Mutating a minibinder against the exodeoxyribonuclease 7 small subunit

The starting design was a helical minibinder of 94 residues, modelled against the helices of the exodeoxyribonuclease 7 small subunit from Mycobacterium bovis. All structures and effects described here were predicted rather than measured, and may not reflect real binding.

Target sequence: MVCDPNGDDTGRTHATVPVSQLGYEACRDELMEVVRLLEQGGLDLDASLRLWERGEQLAKRCEEHLAGARQRVSDVLAGDEAQNG

Starting binder: NELVKALEKLEKSLKKKGKLSPSMSSILGVAIKAIKSGKSADEIKKAVLKEVRKYYPSVKSIRDAFKVAKGDPSQQEVFKAILTAILKLFLLNN

Modelled complex:
Amino acid sequence: MVCDPNGDDTGRTHATVPVSQLGYEACRDELMEVVRLLEQGGLDLDASLRLWERGEQLAKRCEEHLAGARQRVSDVLAGDEAQNG
Amino acid sequence: NELVKALEKLEKSLKKKGKLSPSMSSILGVAIKAIKSGKSADEIKKAVLKEVRKYYPSVKSIRDAFKVAKGDPSQQEVFKAILTAILKLFLLNN
Repeated sequence: MVCDPNGDDTGRTHATVPVSQLGYEACRDELMEVVRLLEQGGLDLDASLRLWERGEQLAKRCEEHLAGARQRVSDVLAGDEAQNG
Repeated sequence: NELVKALEKLEKSLKKKGKLSPSMSSILGVAIKAIKSGKSADEIKKAVLKEVRKYYPSVKSIRDAFKVAKGDPSQQEVFKAILTAILKLFLLNN
């Protein structure tokens, strides 16, 4: 069997994508996957810690997206011109 | 509450095996009480770390707590279960 000399076959880079680059749905989907992996077990302690730290970052990013969206809606409803995002 | 049930099952399992130390029992109890009280995920993490510091004063972070558990599989199970529950609360809040 030939080793894959390219990146991932899926065309995605796992855990190397900065949380700041993820939209709300991507953050939530990855957080769900983080929880699934932690519940599955079989990870050593260091791997579990790194995964949990990633999950915490994802959760905070989701909260940032929700806070930002709430502010933009509030600005539009107050009669201010919305900035194109 | 599923999160509380999972933690209580672990507590009972470790107690029956004689593998739940007094310190881990206290730490797990703090986590369970915080979840039952409806505290946020951040508040639960803070309460757990505060309780860990009673037994291990140099612990300042989750990473430090994991270092304490490095040589003890039952302590590792306690911390992993608490952290998984905290992440599931983040999902419920989003």

The binder's fifth helix supplied most of the interface. Its L83 and L87 lay against target W52, its L91 met target L31, M32 and V35, and its K88 formed a salt bridge with target E39. From the fourth helix, F66 covered target L45 and L49. Each step below mutated the best binder so far, called the parent.

With L87W and L91I, the binder was predicted to hold the target less tightly. The two leucines had rested on target W52 and G55 and on the patch around target M32. The variant could not be placed reliably, so its contacts were unknown. Tryptophan may have been too bulky, or isoleucine the wrong shape.

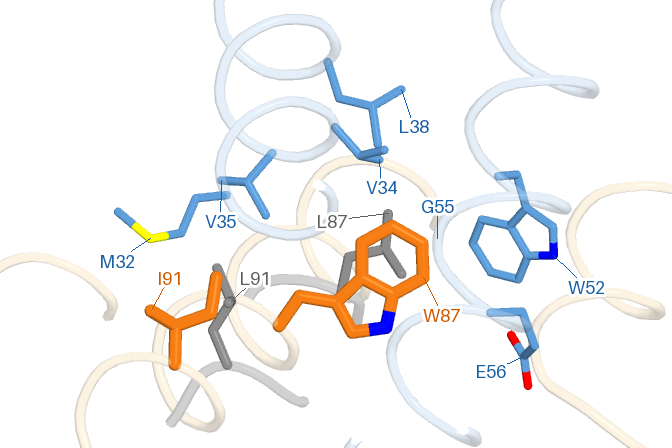
L87W and L91I near target M32, V35, W52 and G55, with old side chains gray, new ones orange and target residues blue. Only one of the repeated predictions is pictured each time, with dashes for its possible hydrogen bonds; only those that persist from model to model count as bonds in the text.

When Q76E and L83F were introduced, predicted binding held about steady, and the parent stayed. Phenylalanine kept the leucine's packing and backbone hydrogen bond with target W52, suggesting room for a ring there, while the new glutamate only grazed target L45.

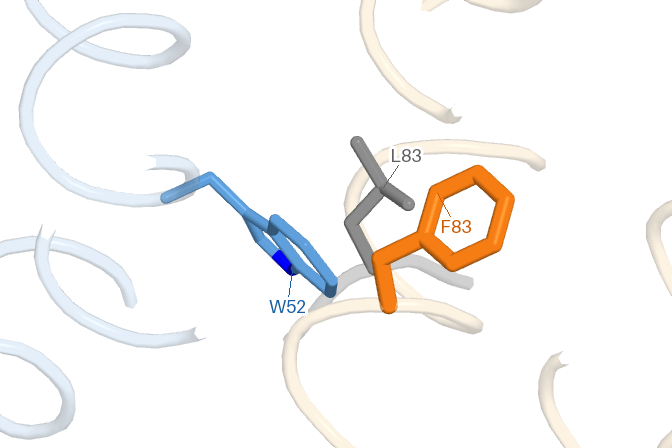
L83F beside target W52.

The modelled interaction of the F66M and L91D variant lost strength against the parent. Methionine still covered target L45 and L49, but aspartate gave up target L31 and M32, keeping only V35. A short, charged side chain on a greasy patch was the likelier culprit.

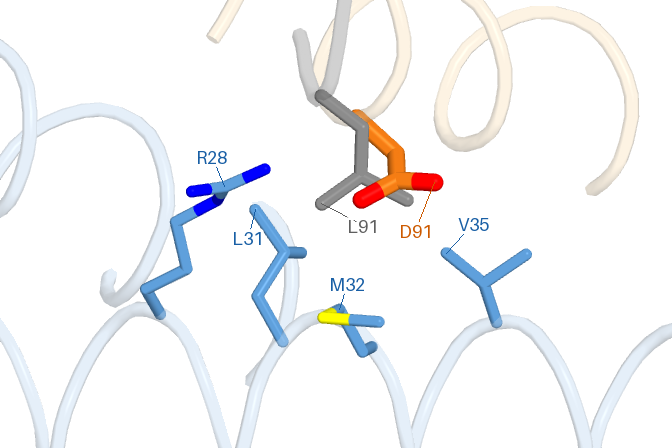
L91D among target R28, L31, M32 and V35.

With L87F and F90W, the binder was expected to bind slightly less tightly. Both reached more of the target: phenylalanine added L31, V34, V35 and E56, while tryptophan spread beyond A59 and hydrogen-bonded to E63. However, binder K45 and I62 came off target W52, so the larger rings may have gained their contacts at a cost elsewhere.

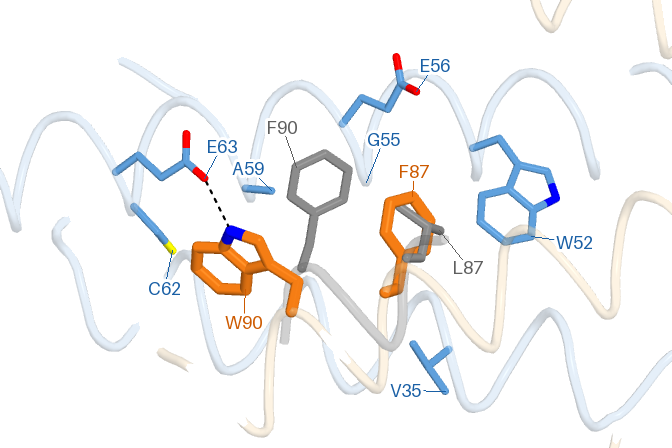
L87F and F90W with target V35, W52, A59 and E63.

When Q76E and L89Q went in, predicted binding improved, and this variant became the parent. Binder position 76 still touched target L45, and position 89 had no lasting contact before or after. Elsewhere, binder K70 gained packing on target L45 and a salt bridge to target D46. Q76E had made little difference alongside L83F, which hints at an indirect contribution from L89Q.

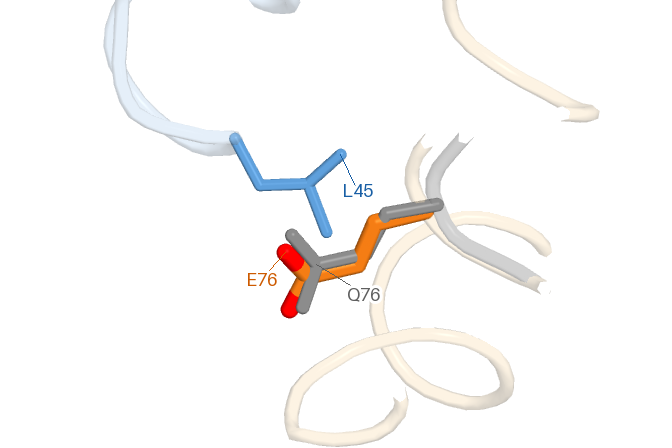
Q76E next to target L45.

The V30A and I62V variant roughly kept the parent's computed strength and was not carried forward. Binder position 30 made no stable contact in either form, and valine touched target W52 as isoleucine had, so the smaller side chain seemed sufficient.

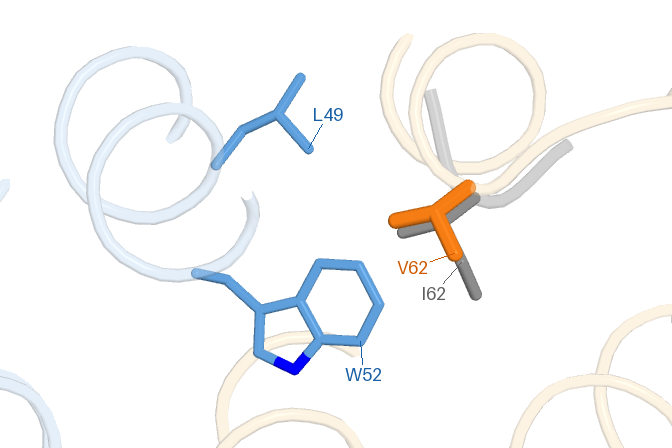
I62V near target L49 and W52.

With K45I and K88Y, the binder was predicted to bind far less tightly. The lysines had formed salt bridges with target E56 and E39, respectively, and both bridges disappeared. Tyrosine stayed on target V35, while isoleucine hardly reached target W52. These acidic edges of the site probably favored positive partners.

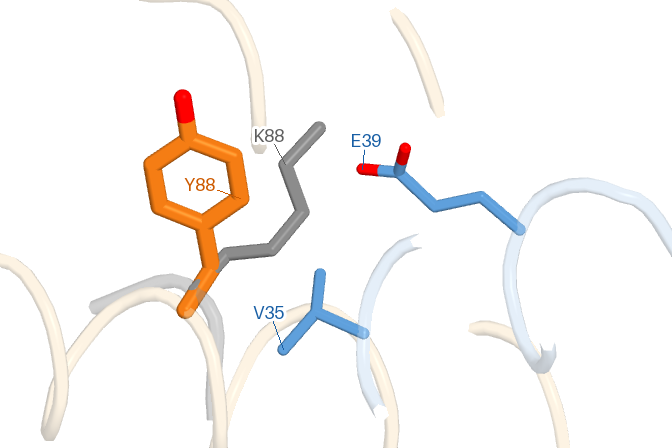
K88Y beside target V35 and E39.

When R63H and K88Y were introduced, predicted binding declined sharply. Histidine still lay against target L49 and tyrosine against target V35 and E39, but the salt bridges to target E53 and E39 were gone. Packing alone apparently could not replace charge pairing, though K88Y was never tried by itself.

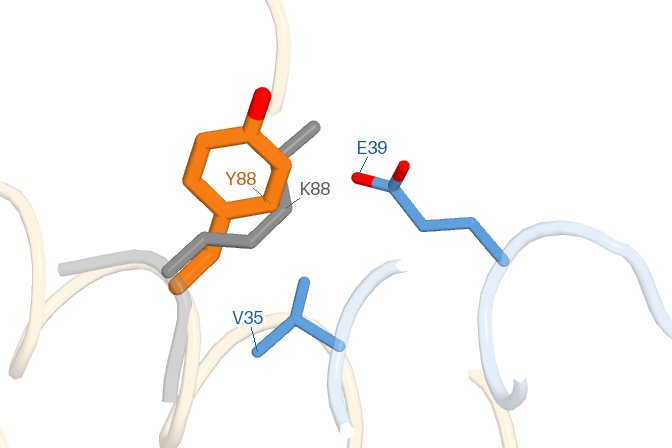
K88Y with target V35 and E39.

The K70M and K80A variant lost much of the parent's modelled strength, and no dependable placement emerged. In the parent, K70 paired with target D46, while K80 hydrogen-bonded to the backbone of target L43 and lay along target L45 and S48. Neither replacement side chain can make those polar links, which may explain the loss.

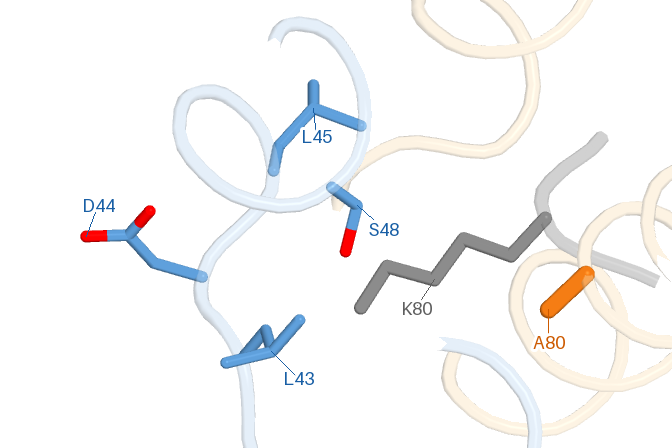
K80A near target L43, D44, L45 and S48.

With L83Q and L91E, the binder was expected to hold on far less tightly. Both positions kept their partners, although binder K45 and I62 lost their packing on target W52. The likely cost was burying polar groups against target W52, L31, M32 and V35, which offer little in exchange for the water those groups must shed.

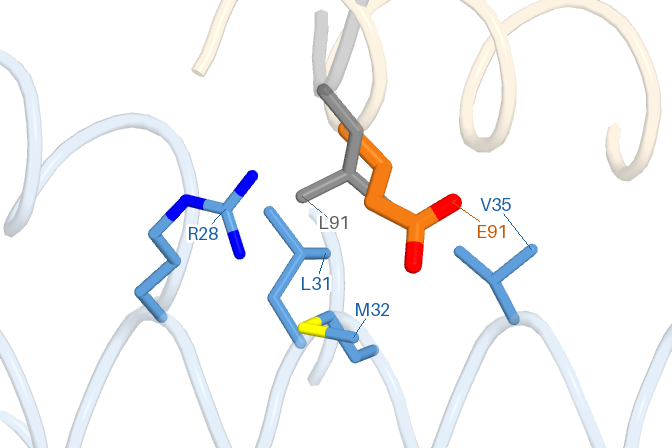
L91E among target R28, L31, M32 and V35.

When L83F and L87R entered the parent, predicted binding fell steeply, leaving the binder's position uncertain. Its L87 had been tucked among target L31, V35, W52 and G55. Since L83F had been tolerated earlier, a charge in this hydrophobic pocket was the probable cause.

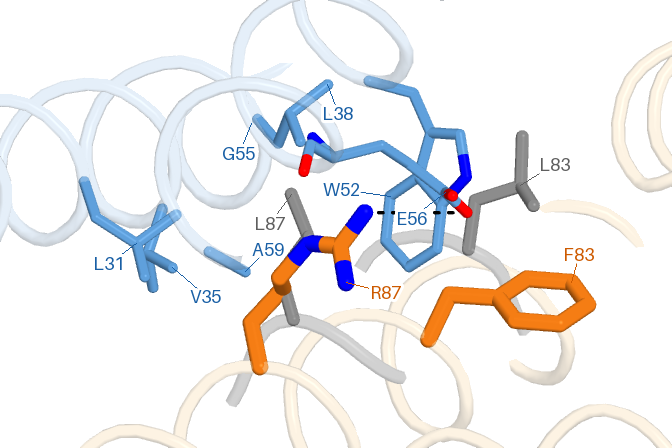
L87R and L83F with target L31, V35, W52 and G55.

The modelled interaction of the I62V and L92K variant gained strength, making it the new parent. Valine stayed on target W52, and binder position 92 had no regular partner either way, so the contacts did not explain the gain. I62V had been neutral alongside V30A, so perhaps the lysine helped by complementing the target's overall negative charge.

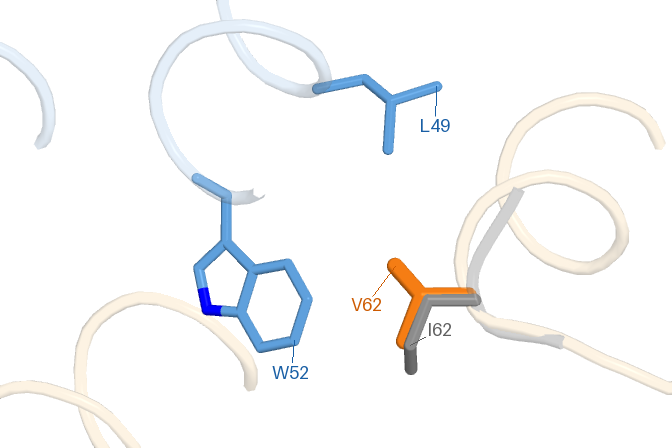
I62V beside target L49 and W52.

With L83F and F90W, the binder was predicted to bind more tightly, and both mutations were kept. Binder F83 preserved the contacts with target W52. Binder W90 covered target L31, A59, C62 and E63 as phenylalanine had, and added a hydrogen bond to E63, which its ring NH makes possible. Binder L91 also gained a backbone hydrogen bond with target R28. These bonds plausibly helped, and the result suggests that L87F had held back the earlier F90W variant.

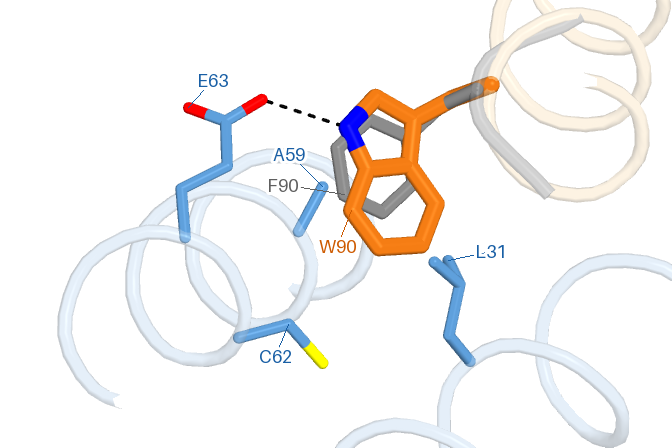
F90W against target L31, A59, C62 and E63.

When L91F and N94Y were introduced, computed binding declined greatly. The terminal tyrosine made new contacts, including target A59, C62 and E63, but phenylalanine lost target V35, and binder W90 lost target L31, C62 and its hydrogen bond to E63. The added rings may have crowded the tryptophan out of place.

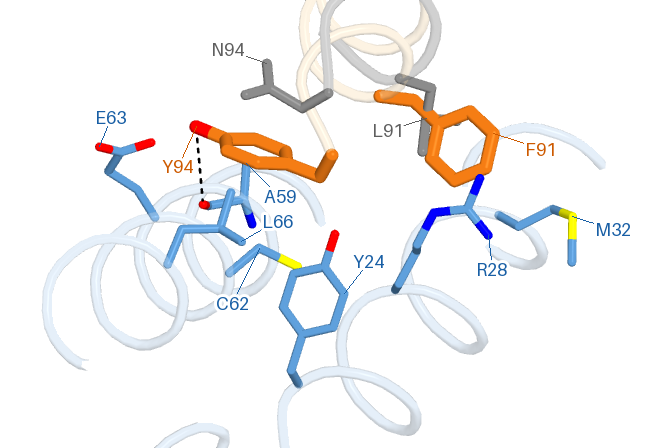
N94Y and L91F near target Y24, R28, M32, C62 and E63.

The K80Y and L91Y variant was predicted to interact far more weakly than the parent, and had no trustworthy bound arrangement. It removed both the lysine that bonded to the backbone of target L43 and the leucine that fitted against target L31, M32 and V35. A bulky tyrosine could have been a poor fit at either site.

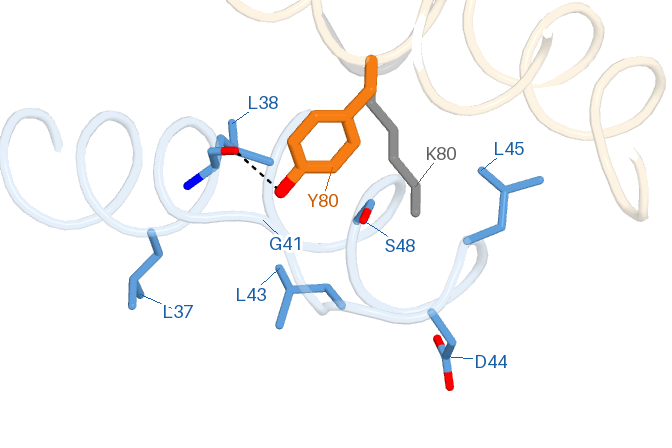
K80Y near target L38, L43, L45 and S48.

With R63W and L87R, the binder was expected to bind far less tightly, and again could not be positioned with confidence. Its R63 had touched target L49, and the tryptophan's effect there was unclear. Both steps containing L87R had now ended this way, reinforcing the idea that the pocket beside target W52 disfavored charge.

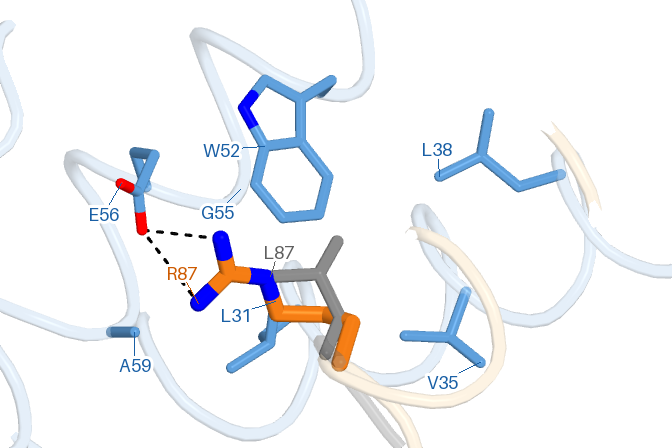
L87R among target L31, V35, W52 and G55.

When K45M and W90L were introduced, predicted binding declined. Methionine kept target W52 but lost the salt bridge to target E56, while leucine reached only target A59 and made no hydrogen bond to E63. Binder L91 also lost its hold on target R28 and V35. Either mutation could have contributed.

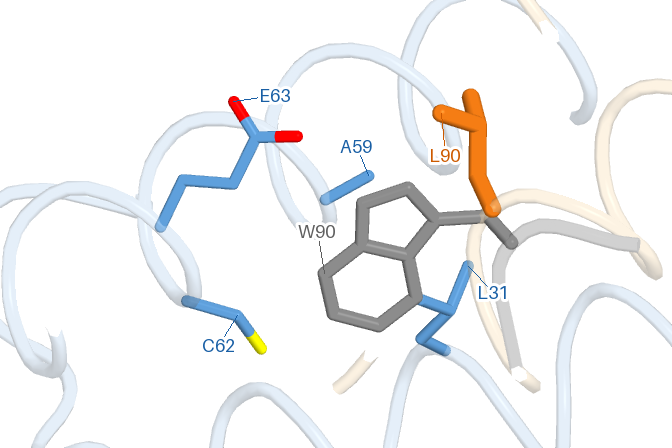
W90L beside target L31, A59, C62 and E63.

The best design overall carried I62V, Q76E, L83F, L89Q, F90W and L92K. It had a confidently modelled interface and was predicted to bind far better than the start.

Final binder: NELVKALEKLEKSLKKKGKLSPSMSSILGVAIKAIKSGKSADEIKKAVLKEVRKYYPSVKSVRDAFKVAKGDPSQEEVFKAIFTAILKQWLKNN

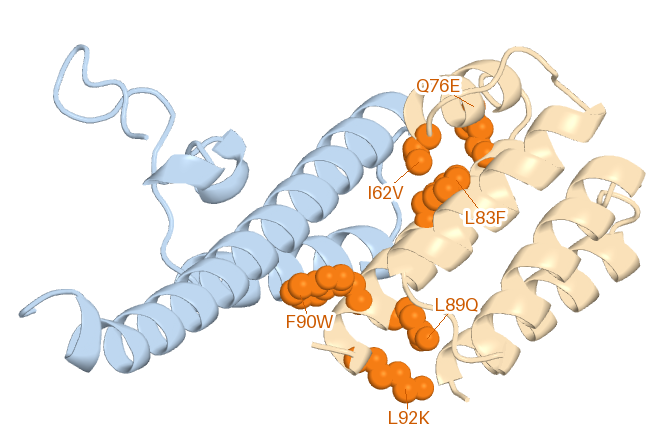
The final complex, with the target pale blue, the binder pale orange and side chains that differ from the start as orange spheres.

Because mutations came in pairs, the lessons for single positions are inferences. The predictions favored a hydrophobic face on the binder's fifth helix: leucine or phenylalanine at 83 against target W52, leucines at 87 and 91 against target L31 and V35, and tryptophan at 90 reaching target E63. On the fourth helix, V62 and F66 extended that cover over target W52, L45 and L49.

Around this core, the predictions favored binder lysines at 45, 70 and 88 to pair with target E56, D46 and E39, and at 80 to meet the backbone of target L43. Polar side chains suited binder positions 89 and 92, outside the contact surface. The changes to avoid were putting charges or large rings at binder positions 87 and 91, and trading the surrounding lysines for uncharged residues, even where packing survived.